# Exploring a nanobody interface with a DUF5666 protein

The target is a bacterial DUF5666 domain-containing protein.

Target sequence: MKKITLTLAGALVMLTIACSQQPSSTSSQTSAPAEQSQAAAPATGAHTFSGEIMDSMCAGMGGHEQMLQGGKVKNAKECTLACIKMGATYVLYNSASKTTYQLDDQKKPEQFAGEKVTVTGSLDAATNTIHIENIALTTS

Starting nanobody, numbered sequentially along the chain: QLQLVESGGGLVQAGGSLRLSCTASGSTYIMGWFRQGPGKEREFVAYINESGDKTYYADSVKGRFTISRDNAKNTLYLQMNSLKSEDTAVYYCAAQRNKYDVNFVWGKGTRVTVSS

Modelled complex:
Amino acid sequence: MKKITLTLAGALVMLTIACSQQPSSTSSQTSAPAEQSQAAAPATGAHTFSGEIMDSMCAGMGGHEQMLQGGKVKNAKECTLACIKMGATYVLYNSASKTTYQLDDQKKPEQFAGEKVTVTGSLDAATNTIHIENIALTTS
Amino acid sequence: QLQLVESGGGLVQAGGSLRLSCTASGSTYIMGWFRQGPGKEREFVAYINESGDKTYYADSVKGRFTISRDNAKNTLYLQMNSLKSEDTAVYYCAAQRNKYDVNFVWGKGTRVTVSS
């Protein structure tokens, strides 16, 4: 007779808990502030975009962690400005969505290096570039 | 599709030297070296700008390591002197394809082991 060890693979006994619909869905689904589904497809009008003003090099790494662990820079602002001095560009990086937008204006973002901001502007979808009208610190 | 290939890793005694190379399959913008030691997160080592005249080093390697590039050969170098056991890591080459590239291209790495 075969050993019954294979019957434990029938851990189908977890049968009952296949869908733990924990309430975590509440915050992420109901109030989609991005209800742009209605006529929002054209990105020619002014829109708002949230994220961190970051350099293109750190954004490409998914954030500042690798640079901070090297010990040379102490925070997100220093990391961003150091990479800009090397020739990187300012981008808007949303860490939740992992979305990176290029920014047409390379002067206005400097004062917001490493800061969470809301950018108002129009998106050129072909280049994924925001044409900046305004940048403001994101108030929490 | 840009590809990066590192070479020059190996076993070396503490106090010794090693030179790493990274050959790119095409033009690159900013290039850099990163490393990942055993059980550690990947960390920055050094950057060099497109022309090669601006460099930036992590504090842990400044004065011991020298980054350079030869654009005619599409090759990045890391001269590592006065090696210490804490320099033991897999070393990765990274590059932007152009000024507006928001993603790095990464090499597969070359292992450096510093024995005491």

Every structure and binding outcome here is a computer prediction, not a measurement.

## 1. I30Y+Y56Q

Q: What does I30Y+Y56Q do to the starting nanobody?

A: Predicted binding is greatly reduced. In the starting binder, Ile30 of CDR1 nestles against target Met57, Met86, Gly87 and Ala88, while Tyr56, at the end of CDR2, meets target Lys72 and Met86. The variant cannot be placed reliably, so its contacts offer no explanation.

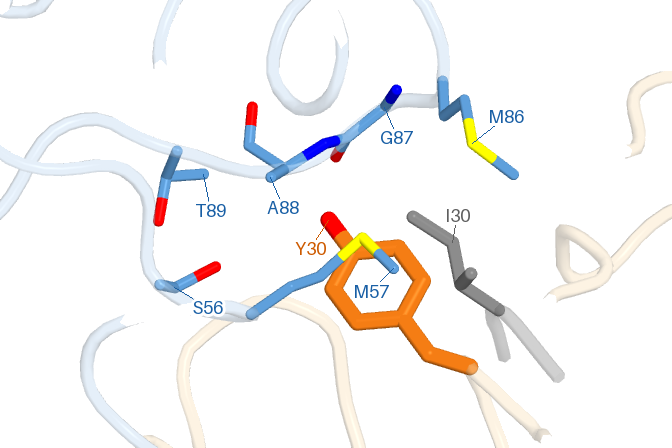
Binder I30Y, with the old side chain gray, the new one orange, and target residues including Met57, Met86 and Gly87 blue. Each close-up shows one of several predicted models, with close polar atoms joined by dashes; the text goes by what most predictions agree on, which may be fewer bonds.

## 2. Y47M+R97A

Q: How does Y47M+R97A fare?

A: Predicted binding is improved, and this variant becomes the parent sequence for further replacements. At the edge of CDR2, Tyr47 touches only target Met57, whereas Met47 also reaches Met67, Cys83 and Met86. A flexible, nonpolar side chain may suit this sulfur-rich patch. Binder position 97, in CDR3, has no stable contact either way, but its contribution cannot be separated out.

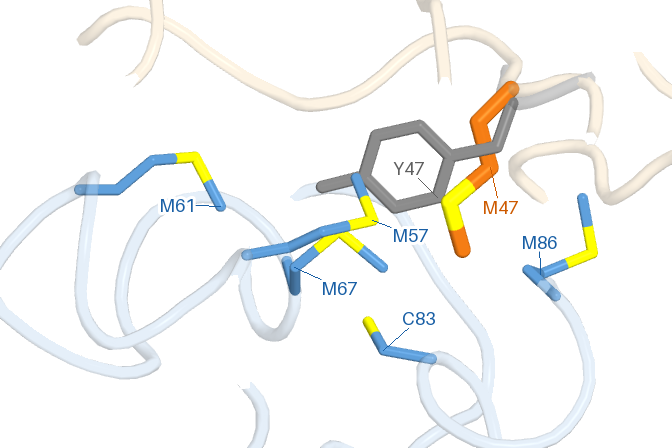
Binder Y47M beside target Met57, Met67, Cys83 and Met86.

## 3. I30W+V102Q

Q: What happens with I30W+V102Q?

A: The pair is predicted to be severely damaging. The parent's Ile30 lies against the target's Met57 patch and its Val102 against target Thr100, but the variant has no dependable binding arrangement. Bulky tryptophan may crowd position 30, as tyrosine might have, although neither is tested alone.

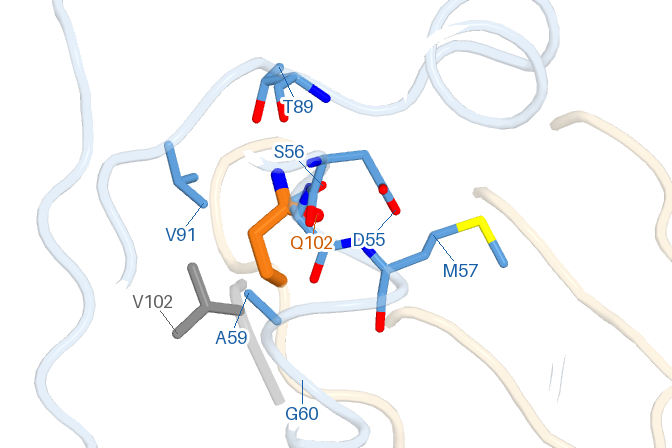
Binder V102Q near target Ser56, Thr89 and Val91, with the variant laid onto the earlier design's pose.

## 4. K54I

Q: What is the effect of K54I in CDR2?

A: Predicted binding is reduced. Both lysine and isoleucine touch target Met86, but binder Tyr56 loses its own contact there, and binder Arg42 loses a hydrogen bond to target Gln66. The branched side chain may shift how the nanobody sits.

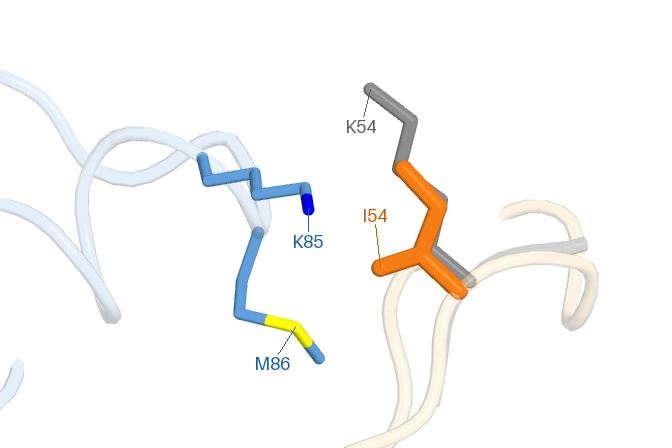
Binder K54I next to target Lys85 and Met86.

## 5. F104W

Q: What comes of enlarging a CDR3 aromatic with F104W?

A: It is predicted to be advantageous and joins the parent sequence. Phe104 rests on target Met57 and Met61. Trp104 keeps both, adds target Gly60 and hydrogen-bonds to the Met57 backbone. The likely benefit is a broader ring carrying an NH donor, which phenylalanine lacks. Binder Val102 also gains contact with target Ser56, and binder Gln96 moves its hydrogen bond to that serine's backbone.

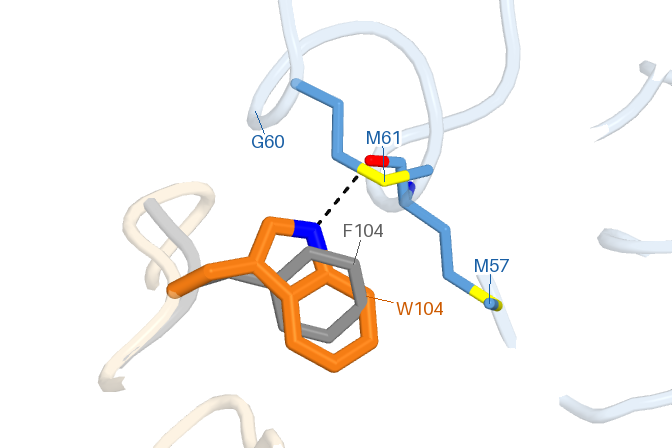
Binder F104W with target Met57, Gly60 and Met61.

## 6. I30M

Q: How does the interface respond to I30M?

A: Predicted binding is essentially unchanged, so the parent keeps Ile30. Here isoleucine touches target Met57 and Gly87, and methionine extends to Met86 and Ala88 as well. The cost of ordering a more flexible side chain may offset the wider contact.

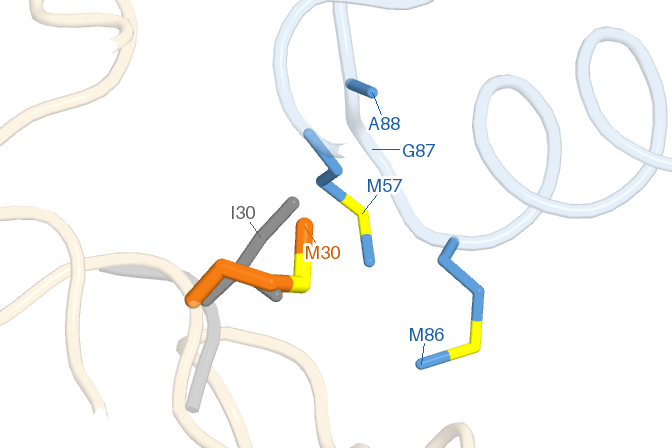
Binder I30M among target Met57, Met86, Gly87 and Ala88.

## 7. T55Y+Q96I

Q: Where does T55Y+Q96I lead?

A: To reduced predicted binding. Binder Ile96 preserves glutamine's contact with target Met57, but its nonpolar side chain cannot hydrogen-bond to the target's Ser56 backbone. Binder position 55 only grazes target Met86 either way. The missing bond is a plausible cause, though binder Tyr56 also loses touch with Met86.

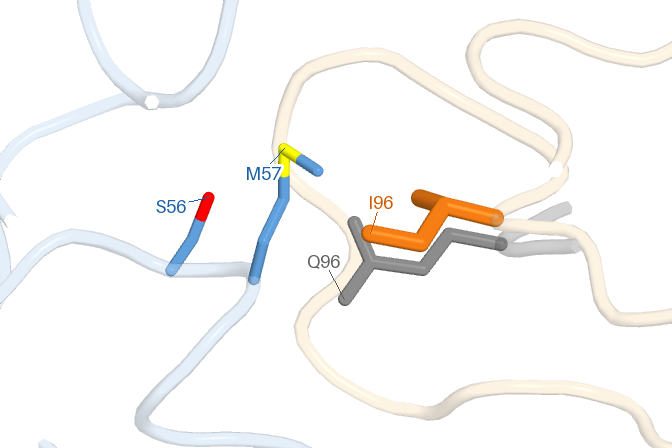
Binder Q96I beside target Ser56 and Met57.

## 8. N49F+T55V

Q: What about N49F+T55V, both in CDR2?

A: Predicted binding is sharply reduced. Asn49 lies against target Met86, and Phe49 reaches Gly87 too. Meanwhile, binder Met47 loses Met86, and Val55 gives up threonine's faint contact with it. The large ring may disturb the fit around Met86, but either replacement could be responsible.

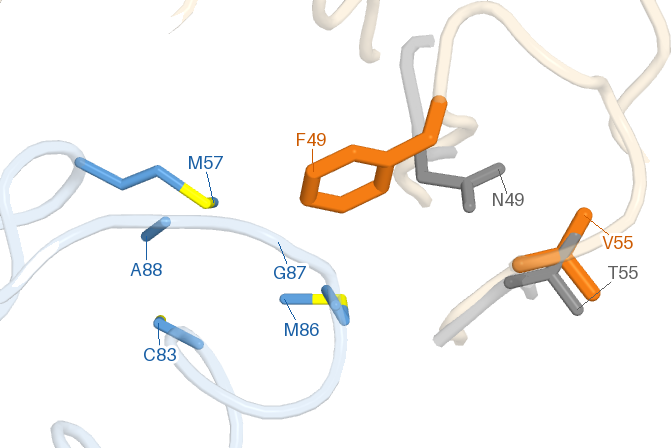
Binder N49F+T55V near target Met57, Met86 and Gly87.

## 9. Y100K+V102I

Q: How does CDR3 take Y100K+V102I?

A: The pair is predicted to be tolerated, with no clear gain, and is not carried forward. Binder position 100 hydrogen-bonds to target Gln102 through its backbone, which lysine supplies just as tyrosine does. Binder Ile102 meets target Ser56 and Thr100, like the valine it replaces.

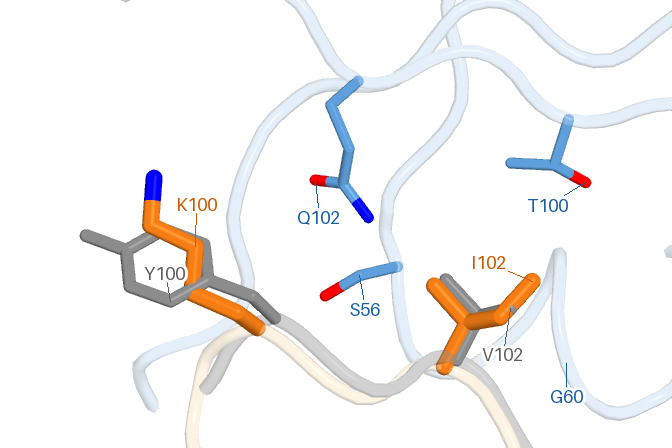
Binder Y100K+V102I with target Ser56, Thr100 and Gln102.

## 10. Y29K

Q: What does Y29K do in CDR1?

A: It is predicted to be damaging. Tyr29 leans on target Gly87 and hydrogen-bonds to its backbone, while Lys29 finds no lasting partner. Glycine leaves the main chain accessible, which probably suits a flat ring with a hydroxyl better than a mobile, charged chain.

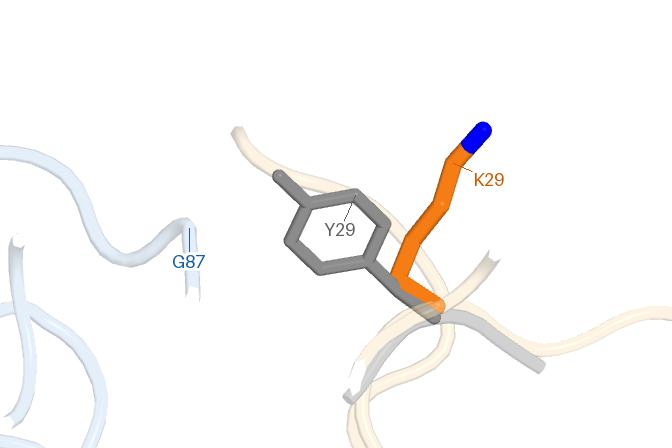
Binder Y29K beside target Gly87.

## 11. I48L+V102L

Q: What follows from introducing leucines with I48L+V102L?

A: Predicted binding is reduced. Binder position 48 still only brushes target Met86, and position 102 still meets target Ser56 and Thr100. The contacts do not explain this result.

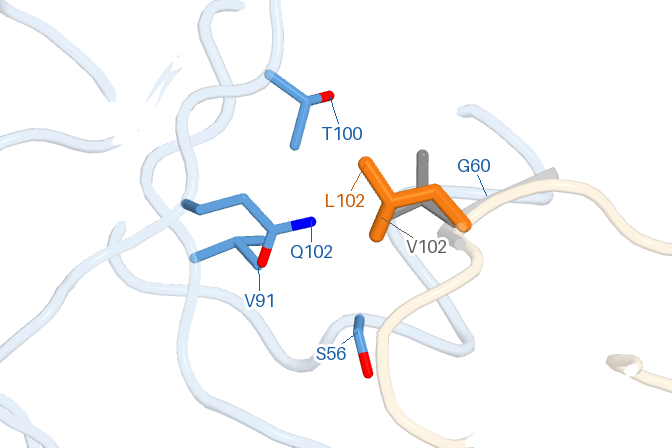
Binder V102L near target Ser56, Val91 and Thr100.

## 12. M47Y+N98G

Q: How does M47Y+N98G, which restores the original Tyr47, compare with the parent?

A: Predicted binding is improved, and both replacements enter the parent sequence. Tyr47 keeps target Met57 and trades Met86 for Met67. The backbones of binder Arg42 and Phe44 gain hydrogen bonds to target Gln66, while binder Tyr56 stops resting against target Lys72, Ala82 and Met86.

Binder position 98 has no stable contact before or after. Glycine may let CDR3 bend so that the nanobody settles differently, but its role is not isolated.

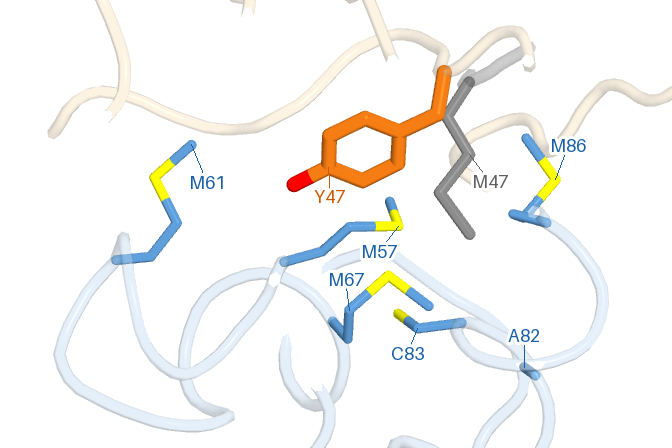
Binder M47Y among target Met57, Met61, Met67 and Met86.

## 13. Q96R

Q: What happens when Q96R adds a positive charge to CDR3?

A: Predicted binding is greatly reduced. Like glutamine, Arg96 hydrogen-bonds to the backbone of target Ser56. Farther away, binder Arg42 and Phe44 lose their backbone bonds to target Gln66, suggesting that accommodating the longer side chain shifts the framework.

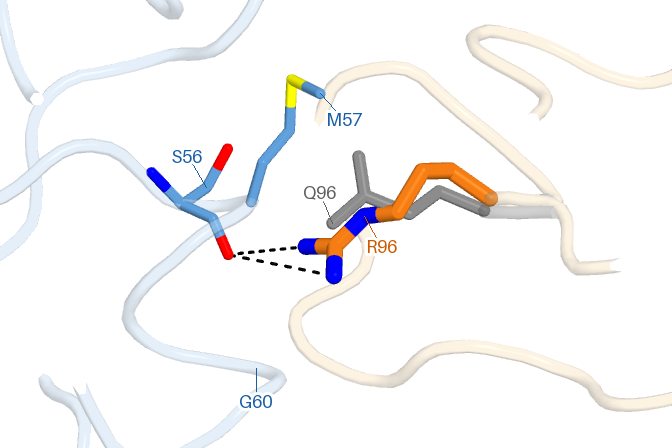
Binder Q96R near target Ser56, Met57 and Gly60, with the old binder laid onto the new pose.

## 14. Y56W+W104V

Q: What is the result of Y56W+W104V?

A: The combination is predicted to be damaging. Binder Tyr56 touches target Met67 and hydrogen-bonds to the Lys72 backbone. Trp56 spreads across target Met67, Lys72, Val73, Ala82 and Met86 but lacks that bond. Binder Val104 keeps tryptophan's neighbors without its bond to target Met57, and the framework bonds to target Gln66 also vanish. Wider nonpolar contact apparently fails to cover these losses.

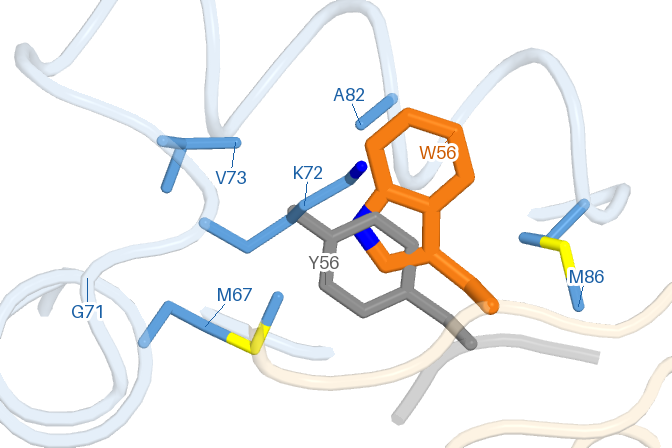
Binder Y56W with target Met67, Lys72, Val73, Ala82 and Met86.

## 15. I30M

Q: How does I30M behave in the parent carrying Tyr47 and Gly98?

A: Here it is predicted to be strongly damaging. Ile30 touches target Met57 and Ala88, and Met30 adds Met86 and Gly87, reaching the same partners as in variant 6. However, the framework's backbone bonds to target Gln66 disappear. The earlier parent did not have them to lose, which may explain the different outcome.

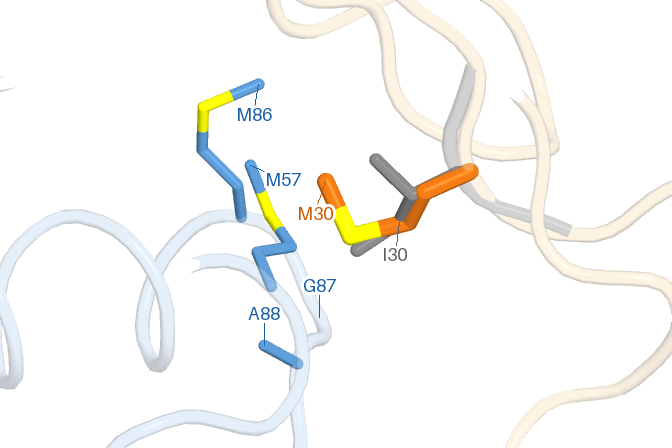
Binder I30M near target Met57, Met86, Gly87 and Ala88, with the old binder laid onto the new pose.

## 16. Y29L+Y47I

Q: What does exchanging rings for aliphatic side chains in Y29L+Y47I do?

A: Predicted binding is heavily reduced. Leu29 loses tyrosine's hold on target Gly87, as lysine does in variant 10. Ile47 keeps target Met57 but swaps Met67 for Met86, and the backbone bonds to target Gln66 are lost again. Both replacements may contribute.

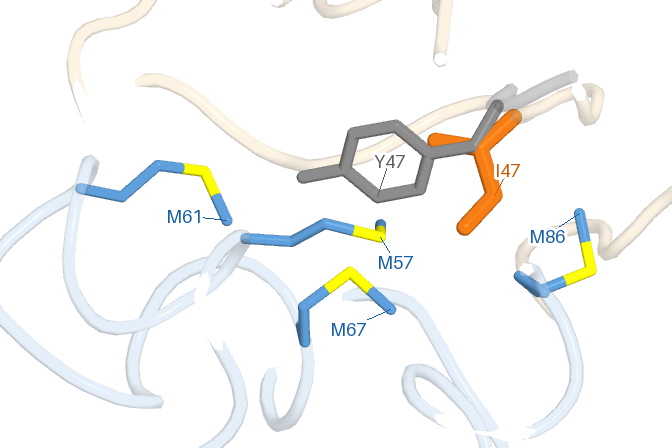
Binder Y47I beside target Met57, Met67 and Met86.

## What this target wants from a binder

The best design is variant 12, with greatly improved predicted binding over the start. Its net replacements, R97A+N98G+F104W, all lie in CDR3.

Final sequence: QLQLVESGGGLVQAGGSLRLSCTASGSTYIMGWFRQGPGKEREFVAYINESGDKTYYADSVKGRFTISRDNAKNTLYLQMNSLKSEDTAVYYCAAQAGKYDVNWVWGKGTRVTVSS

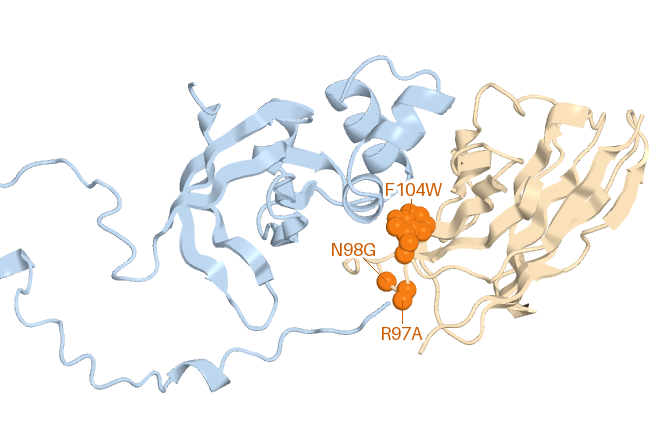
The final complex, with the target pale blue, the binder pale orange and side chains that differ from the start as orange spheres.

The predictions favor covering the target's methionines while hydrogen-bonding to its exposed backbone. Binder Ile30, Phe34, Phe44, Tyr47, Trp104 and Trp106 supply nonpolar surface for target Met57, Met61 and Met67. Single replacements support hydrogen-bonding aromatics in particular: Trp104 at target Met57 and Tyr29 at target Gly87.

The favored binder also keeps Gln96 bonded to target Ser56, Tyr56 to target Lys72, and the Arg42 and Phe44 backbones to target Gln66. Evidence for small residues at binder positions 97 and 98, compact Asn49, and valine or isoleucine at 102 is less direct, since it comes from paired replacements.

The predictions disfavor lysine at binder position 29, isoleucine at 54, arginine at 96 and, in the final design, methionine at 30. Aromatics at 30 or 49 look risky too, though they appear only in pairs. Extra local contact is not favored when it costs hydrogen bonds elsewhere in the interface.